The target is the Sfi1 spindle body domain-containing protein from Dendrothele bispora.

Target sequence, possibly a single domain of the protein: MELRPVYKVNYLRARARWDRWQEELILVKKEMEWRITWFEHAHEVWTKRSKLEDMSEGAKVYAKLQAQKWGMFATRSRRAFGQYLGNAKLRR

Starting minibinder sequence: SELQELFEDFLDNVDIAIARLFRAAFSSEDLSDSEIIELAEKPEQISSIEFEVFLAFEKAEDSGEDDSLEEFKEFLEEQKERMEEIVEDV

Modelled complex:
């Protein structure tokens, strides 16, 4: 059996597997970026709700608590995402 | 109170709906930029429903409490259906 045909087939399979793996890494990165962006956006939205002047005090307190929750999720997610991509800029 | 228990149970549904939106958004390897933008809008709709439900809960607690419990239950079921439709559109 000639080694060249085997090398060509193995190379093409390795190349396809490498390309697929890179696509998976891009999807994981997009998911984490989207989650963090959404958490930060939720924090902003609930913060705005907490400042609506025509709302009851209970509604303002509830919105403040929700804003704090999403802010905490954003902070924890940024820390975890930084560990996933490397530790050069973030602490554990 | 039973109103508070119903509201807290609804909040579990909100958490589940948001988690399902994340899972649905990233179950496909072939998401376009426009699909990602549309998915960002759906958790906002869930968040808006949550706030509407809190306001309804507060009104039911404040209103003198006659048939408020049953009306609140019906409202909750309507909002659960809205959330399910939002999640299923992903």
């Amino acid at each position: 059996m000639e080694l060249r045909p085997v090398y060509k087939v193995n190379y093409l399979r390795a190349r396809a597997r490498w390309d697929r793996w890179q696509e998976e890494l891009i999807l994981v990165k997009k998911e984490m970026e989207w989650r963090i962006t959404w958490f930060e956006h939720a924090h902003e939205v609930w913060t705005k709700r907490s400042k609506l002047e025509d709302m009851s005090e209970g509604a303002k307190v509830y919105a403040k608590l929700q804003a704090q929750k999403w802010g905490m999720f954003a902070t924890r997610s940024r820390r975890a995402f930084g560990q996933y991509l490397g530790n050069a800029k973030l602490r554990r | 109170s039973e109103l508070q228990e119903l509201f807290e149970d609804f909040l579990d549904n909100v958490d589940i709906a948001i988690a399902r939106l994340f899972r649905a958004a990233f179950s496909s390897e072939d998401l376009s930029d426009s699909e990602i933008i549309e998915l960002a809008e759906k958790p906002e709709q869930i968040s808006s429903i949550e706030f509407e439900v809190f306001l309804a809960f507060e009104k039911a607690e404040d209103s003198g409490e006659d048939d408020s419990l049953e009306e609140f239950k019906e409202f909750l079921e309507e909002q659960k259906e809205r959330m399910e439709e939002i999640v299923e559109d992903v």

All structures are predicted, and every statement about binding rests on scoring their interfaces, not on measurement.

## Round 1: I36→K

The mutation I36→K, in the binder's second helix, ranks better than the starting design. Isoleucine rests against target W34, and lysine, whose long aliphatic stem suits an aromatic surface, preserves that contact. Its positive charge lies near target K30, normally an unfavorable pairing, so the contacts do not explain the gain. The K36 variant becomes the incumbent.

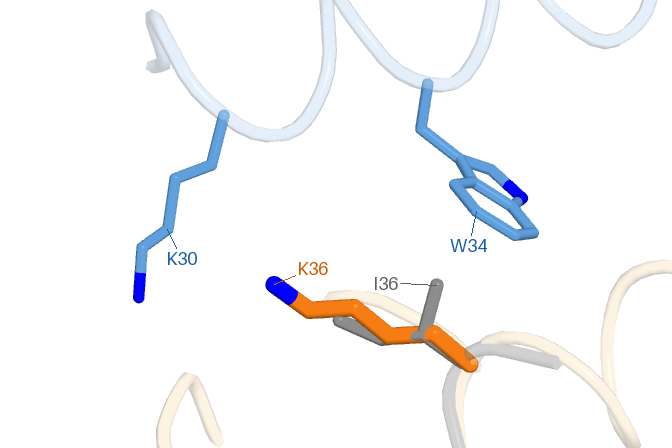
Binder I36→K beside target K30 and W34, with the old binder laid onto the new pose, the old side chain in gray, the new one in orange and target residues in blue. Here and below, any dashes link polar atoms that lie close in one sampled model; the text follows the consensus of the predictions, so the two can differ.

## Round 2: P43→H

P43→H, also in helix 2, is predicted to strengthen binding and is carried forward. Proline contacts target W38, whereas histidine packs against both W38 and W70 of the target and hydrogen-bonds to W38. A flat, polar ring plausibly suits these tryptophans, and removing a proline may also benefit the helix.

The binder shifts as well. In helix 1, L21 meets target W38, F22 reaches target W70 and A25 meets target W34. Binder F22 and F26 leave target R35 and E31, respectively, and binder S48 loses its hydrogen bond to target R49.

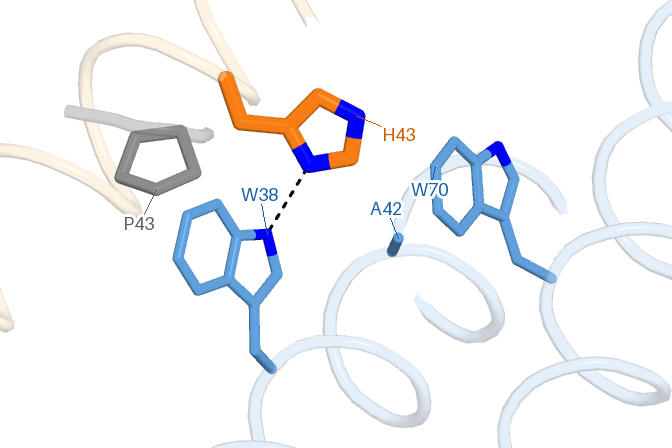
Binder P43→H with target W38, A42 and W70.

## Round 3: H43→K

H43→K is inferior by the score, so the incumbent keeps histidine. Lysine still lies against target W38 but loses the hydrogen bond to it and the contact with target W70. Binder I18 also leaves W70, and binder S47 leaves target W46, although binder E44 gains packing with target H41 and binder S48 regains its bond to target R49. The likely reading is that a flexible cation fits this aromatic site less well than a ring does.

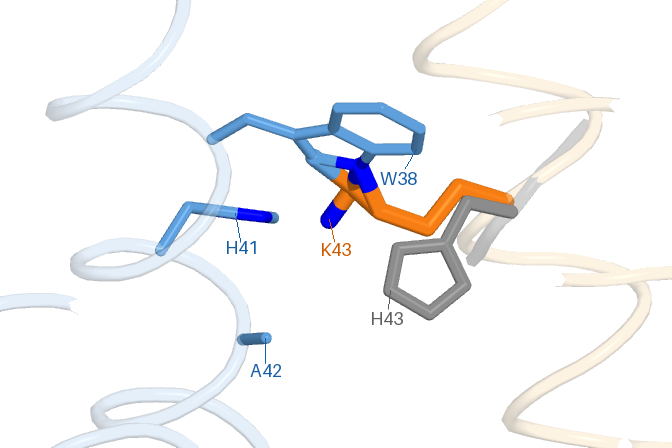
Binder H43→K near target W38, H41 and A42, with the old binder superposed on the new pose.

## Round 4: F22→L, S48→A, E58→Y

Together, F22→L, S48→A and E58→Y rank far worse and are discarded. In the incumbent, F22 on helix 1 sits against target W38, F39 and W70, while on helix 2, S48 grazes target R49 and E58 hydrogen-bonds to target S56. The variant cannot be placed reliably on the target, so its contacts are unknown, and the decline cannot be assigned to any one mutation.

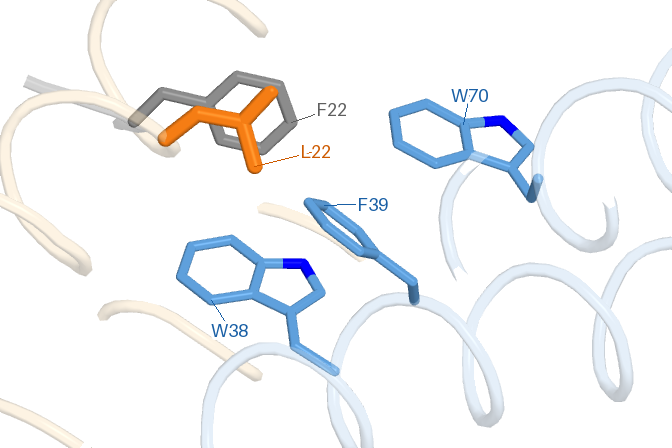
Binder F22→L near target W38, F39 and W70, with the variant laid onto the earlier design's pose.

## Round 5: A40→M, E44→D, F51→W

The helix 2 combination of A40→M, E44→D and F51→W is superior by the score and becomes the incumbent. Where alanine only brushes target W38, M40 packs against target W38 and H41. Binder D44 keeps the hydrogen bond to H41 and now leans on that residue in place of target V45. Binder W51 retains phenylalanine's contacts with target W46, R49, M55 and A59 and extends to A63.

Elsewhere, binder S48 gains a hydrogen bond to target R49, while binder S47 and E50 lose packing with target W46 and Y62, respectively. The larger hydrophobic side chains at 40 and 51 probably fill the interface more completely, but the gain belongs to the three mutations as a group.

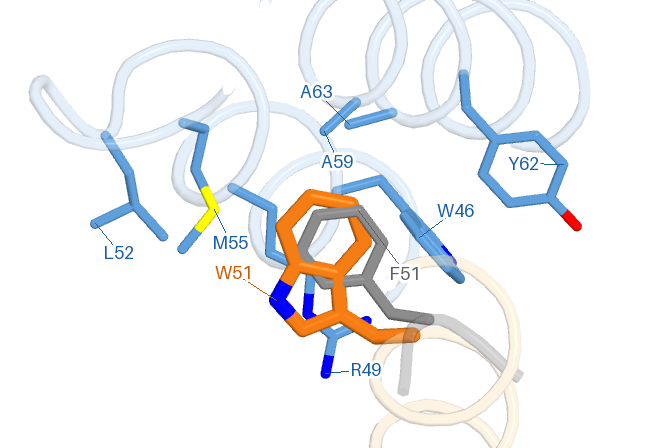
Binder F51→W among target W46, R49, L52, M55, A59, Y62 and A63.

## Round 6: I18→Y, S48→D, S63→A

With I18→Y, S48→D and S63→A, the design ranks about level with the incumbent, which stays. Tyrosine on helix 1 contacts target W70 as isoleucine does, D48 turns the hydrogen bond with target R49 into a salt bridge, and binder position 63 has no lasting contact either way. Binder S47 gains packing with target W46 and a backbone hydrogen bond to R49, but binder H43 loses its bond to target W38. These changes may offset one another.

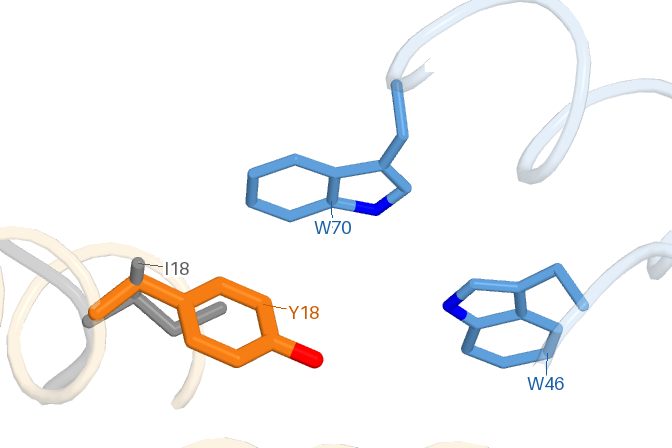
Binder I18→Y with target W46 and W70.

## Round 7: D9→E

D9→E leaves predicted binding essentially unchanged and is not adopted. Neither side chain at this helix 1 position makes a persistent contact with the target. The exchange keeps the negative charge and adds only a methylene group, which presumably gives the interface little to respond to.

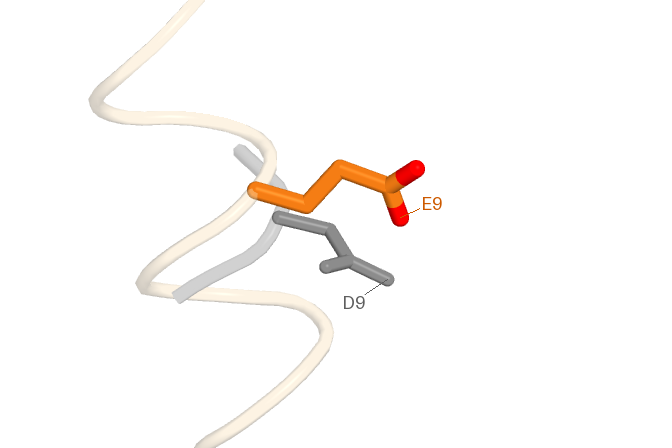
Binder D9→E, with no target residue near enough to be drawn.

## Round 8: F54→K

F54→K, in helix 2, scores about the same as the incumbent, and phenylalanine is retained. The ring covers target G58, A59 and Y62, while lysine keeps A59 and Y62, probably through its aliphatic stem. Binder L11 and E50 gain packing with Y62, and binder E58 loses its hydrogen bond to the backbone of target A59. This patch apparently does not require an aromatic partner at position 54.

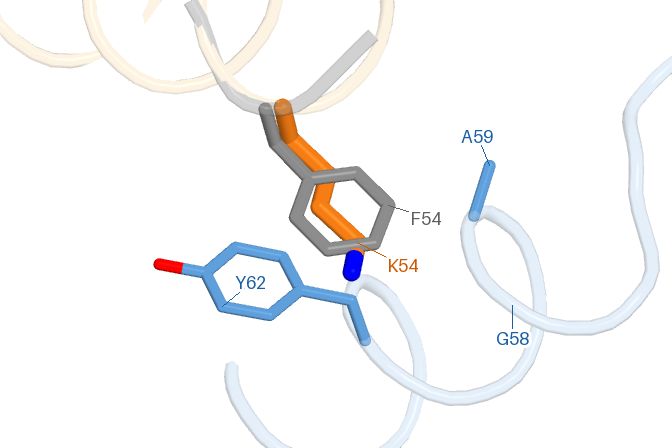
Binder F54→K against target G58, A59 and Y62.

## Round 9: E29→S, S48→D, F54→K

Combining E29→S, S48→D and F54→K makes no appreciable difference to the ranking, and the incumbent stands. S29, in the binder's loop, just reaches target E31. Binder D48 again pairs with target R49, and K54 keeps only target Y62 from the patch that phenylalanine covers. The surrounding contacts adjust as in round 8. For a second time, a combination that adds a salt bridge to R49 brings no net predicted benefit.

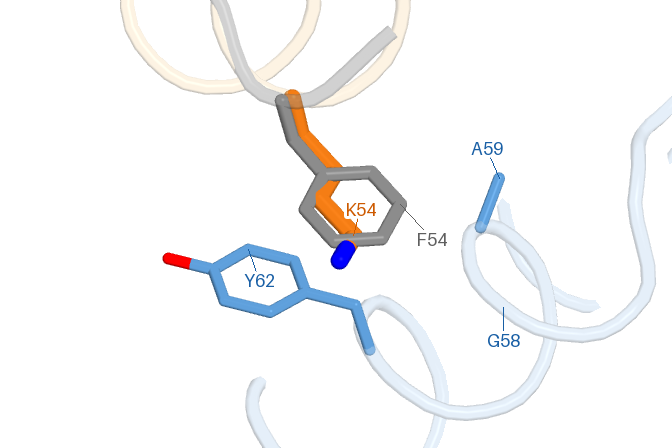
Binder F54→K with target G58, A59 and Y62.

## Round 10: E29→S

On its own, E29→S is neutral by the score and is not kept. Glutamate in this loop has no stable partner on the target, and serine makes only glancing contact with target E31. Removing a negative charge near an acidic residue can relieve repulsion, but this position seems too peripheral for that to matter.

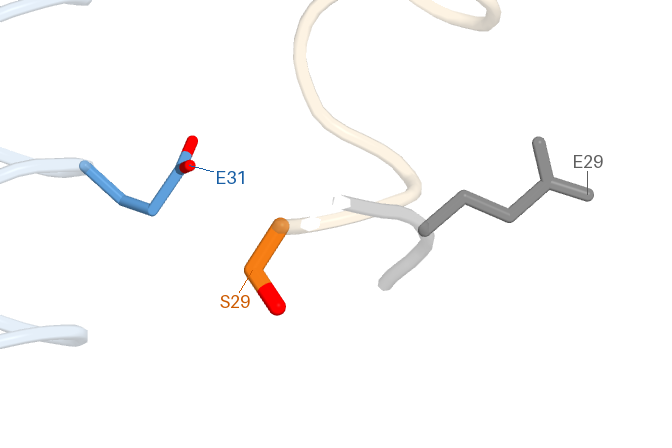
Binder E29→S near target E31, with the old binder superposed on the new pose.

## Round 11: F26→L, I37→M, L39→M

The variant carrying F26→L, I37→M and L39→M roughly ties with the incumbent and does not replace it. On helix 1, F26 spans target W34, R35, W38 and F39, whereas leucine reaches only R35. The methionines on helix 2 behave like the residues they replace, with M37 skimming target W34 and M39 resting on target W38. The contacts do not explain why the lost aromatic packing carries no evident cost.

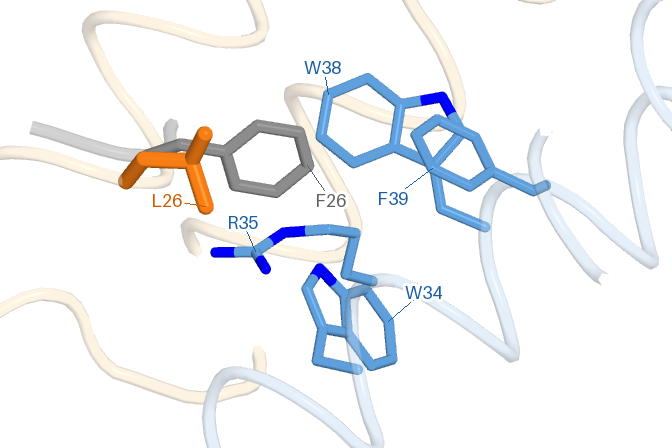
Binder F26→L with target W34, R35, W38 and F39.

## Round 12: L11→K, L39→I, E58→T

L11→K, L39→I and E58→T are together predicted neither to strengthen nor to weaken binding, and none is retained. K11 on helix 1 is only marginally in touch with target Y62 and Q66, and binder I39 preserves the packing on target W38. The short T58 gives up glutamate's hydrogen bonds to target S56 and the A59 backbone, which suggests that they are dispensable here.

Binder F26 also leaves target W34 and W38, and binder M40 leaves target H41. In possible compensation, binder A25 forms a backbone hydrogen bond to target R35, and binder L31 meets target W34.

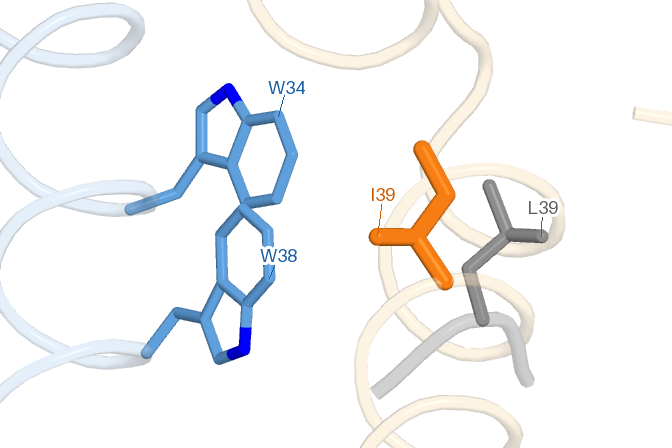
Binder L39→I with target W34 and W38.

## Round 13: L39→V, H43→Y, W51→G

L39→V, H43→Y and W51→G are jointly predicted to weaken binding greatly, so the incumbent remains. Binder V39 still contacts target W38, and Y43 packs against target W38, A42 and W70 while hydrogen-bonding to W46 and W70. Glycine at 51, however, retains only a faint contact with target W46 where tryptophan covers W46, R49, M55, A59 and A63.

The pose moves, and despite some new packing, binder F22 leaves target W70, binder F26 leaves target W38, and binder K36 loses the salt bridge it makes with target E31 in the incumbent. Emptying the site at 51 and placing glycine in a helix is the most plausible cause, although this round does not isolate it.

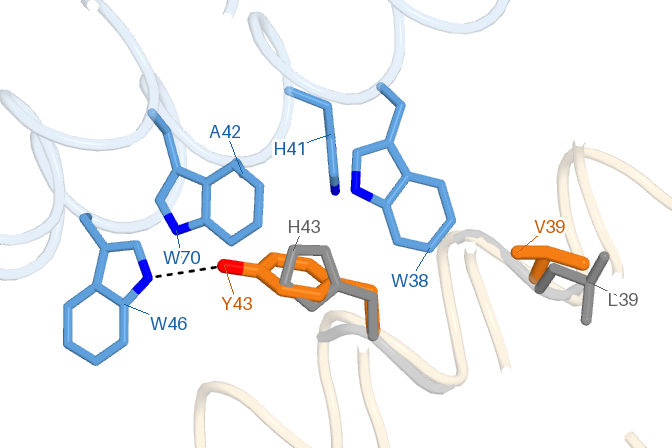
Binder H43→Y and L39→V near target W38, H41, A42, W46 and W70, with the old binder laid onto the new pose.

## Round 14: F22→M, F26→Y, L55→Y

The ranking hardly moves with F22→M, F26→Y and L55→Y, and the set is dropped. Binder M22 holds target W38 and F39 but not W70, and Y26 contacts only target R35. On helix 2, Y55 adds target S56 to the existing contact with target M55. Hydrogen bonds from binder S48 and E58 disappear, while binder D44, S47 and E50 gain contacts with target R49, W46 and Y62, respectively. Gains along helix 2 may balance the losses.

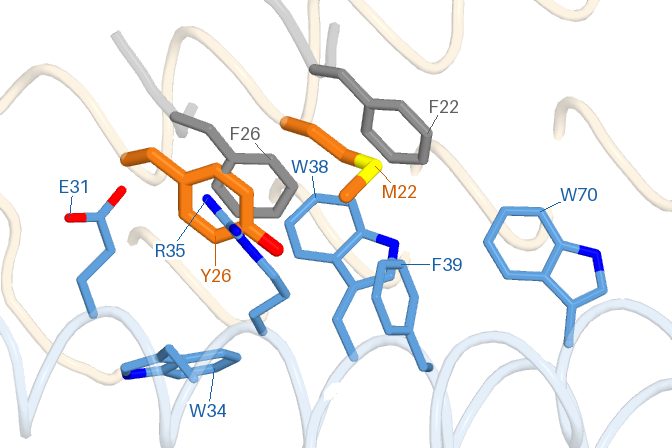
Binder F26→Y and F22→M with target E31, W34, R35, W38, F39 and W70.

## Round 15: D44→T

D44→T is on a par with the incumbent by the score, and aspartate stays. Threonine maintains the hydrogen bond to target H41 without packing against it, and binder S47 picks up contacts with target W46 and R49. Glutamate, aspartate and threonine all make this bond, so it appears not to need a negative charge.

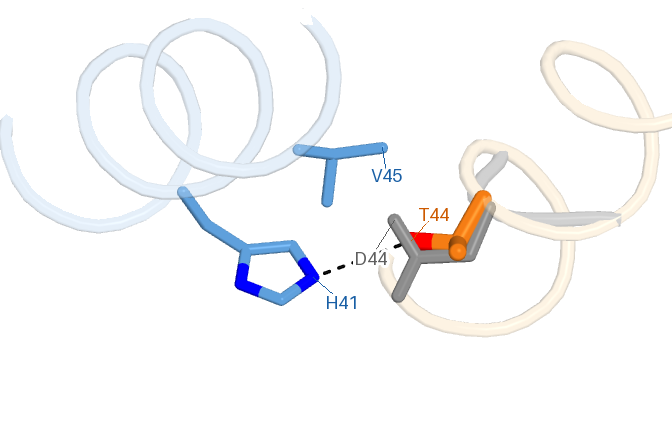
Binder D44→T beside target H41 and V45, with the old binder superposed on the new pose.

## Round 16: I18→V, L21→M, A25→P

The helix 1 mutations I18→V, L21→M and A25→P rank about equal to the incumbent and are not carried forward. The smaller V18 nearly loses target W70, M21 stays on target W38, and P25 keeps target W34 but not W38. Binder F26 leaves both W34 and W38, binder L39 switches from W38 to W34, and binder F22 gains a backbone hydrogen bond to target R35. This region seems able to rearrange, even around a proline, which usually disturbs a helix.

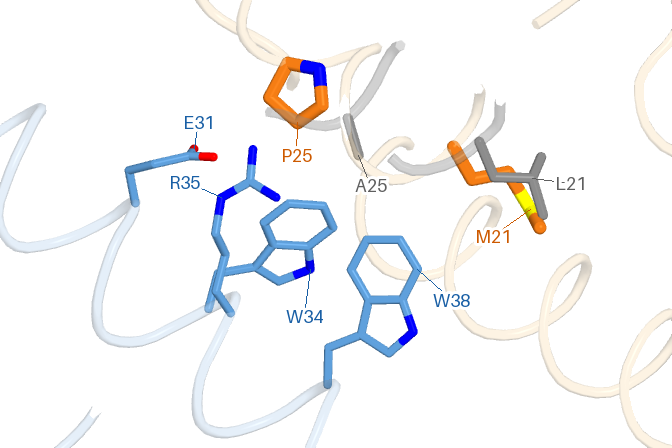
Binder A25→P and L21→M with target E31, W34, R35 and W38.

## Round 17: K36→Q

Predicted binding holds steady with K36→Q, and the incumbent keeps lysine. Glutamine preserves the packing against target W34 but cannot form the salt bridge with target E31. Meanwhile, binder F26 reaches E31 and binder D33 meets W34. Either the ion pair contributes little or the new contacts make up for it.

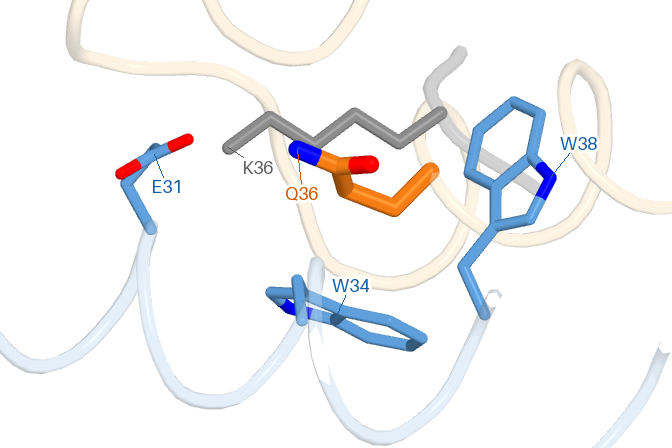
Binder K36→Q with target E31, W34 and W38.

## Round 18: F22→V

F22→V ranks neither better nor worse to any clear degree, leaving the incumbent in place. Phenylalanine touches target W38, F39 and W70, while the much smaller valine reaches only W38. Because the mutation is made alone, it indicates that the ring at 22 is not essential in this background, despite its aromatic surroundings.

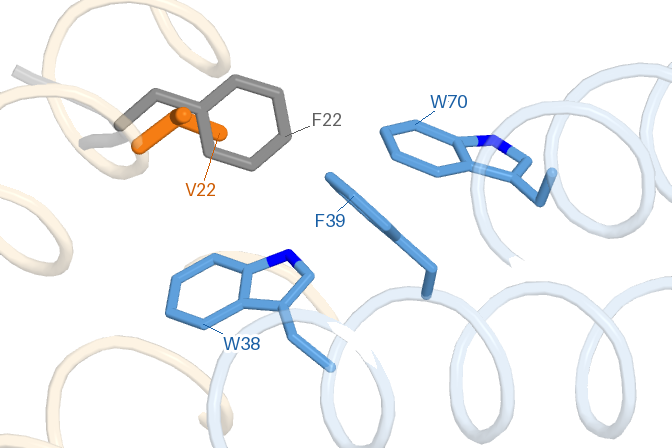
Binder F22→V with target W38, F39 and W70.

## Round 19: F26→H

F26→H is comparable to the incumbent by the score and is not adopted. Histidine lies against target E31 and gives up phenylalanine's contacts with target W34, R35, W38 and F39. Together with the leucine and tyrosine variants, this suggests that broad packing from position 26 adds little to predicted binding.

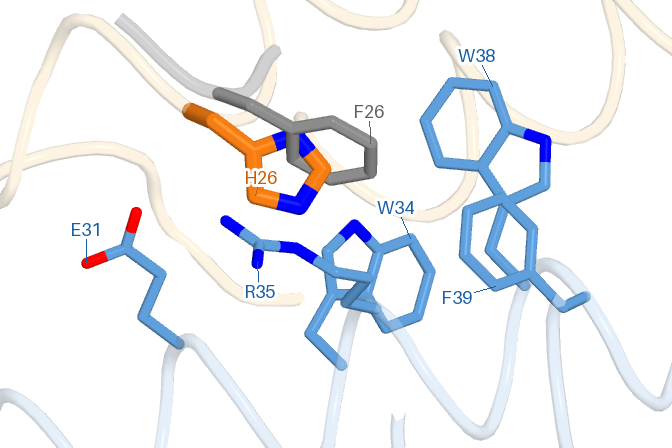
Binder F26→H with target E31, W34, R35, W38 and F39.

## The final design

The best design is the incumbent from round 5, carrying I36→K, A40→M, P43→H, E44→D and F51→W. It ranks far better than the start, and its interface is predicted with confidence.

Final sequence: SELQELFEDFLDNVDIAIARLFRAAFSSEDLSDSEKIELMEKHDQISSIEWEVFLAFEKAEDSGEDDSLEEFKEFLEEQKERMEEIVEDV

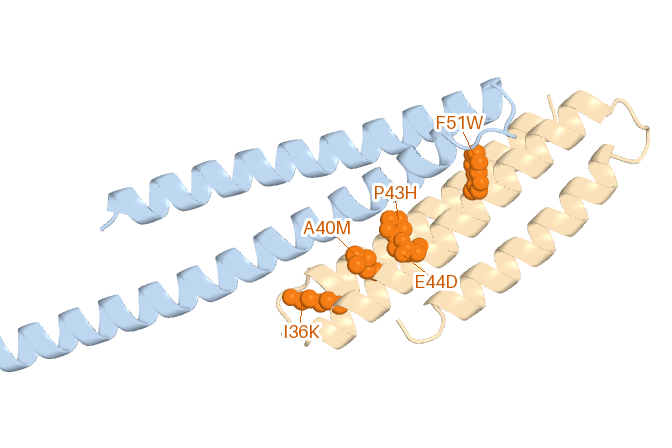
The whole final complex, with the target in pale blue, the binder in pale orange and side chains that differ from the start as orange spheres.

## What the target wants

The predictions favor a binder whose second helix covers the target's aromatic surface, from W34 and W38 to W46, Y62 and W70. Every retained mutation lies on that helix. At binder position 43, histidine, which bridges target W38 and W70, is preferred to proline or lysine. At 36, beside target W34, a long side chain with a polar end is favored: lysine outranks isoleucine, and glutamine does about as well as lysine. Methionine at 40, aspartate at 44 and tryptophan at 51 are favored as a set. They supply packing on target W38 and H41, a hydrogen bond to H41 that threonine can also make, and a large ring against target W46, R49, M55, A59 and A63.

Binder positions 22, 26 and 54 contact the target but tolerate quite different side chains, and combinations adding a salt bridge to target R49 bring no advantage. The predictions argue against proline or lysine at 43 and against combining L22, A48 and Y58. They also appear to disfavor stripping the large side chain from position 51, though that evidence comes from a combined variant.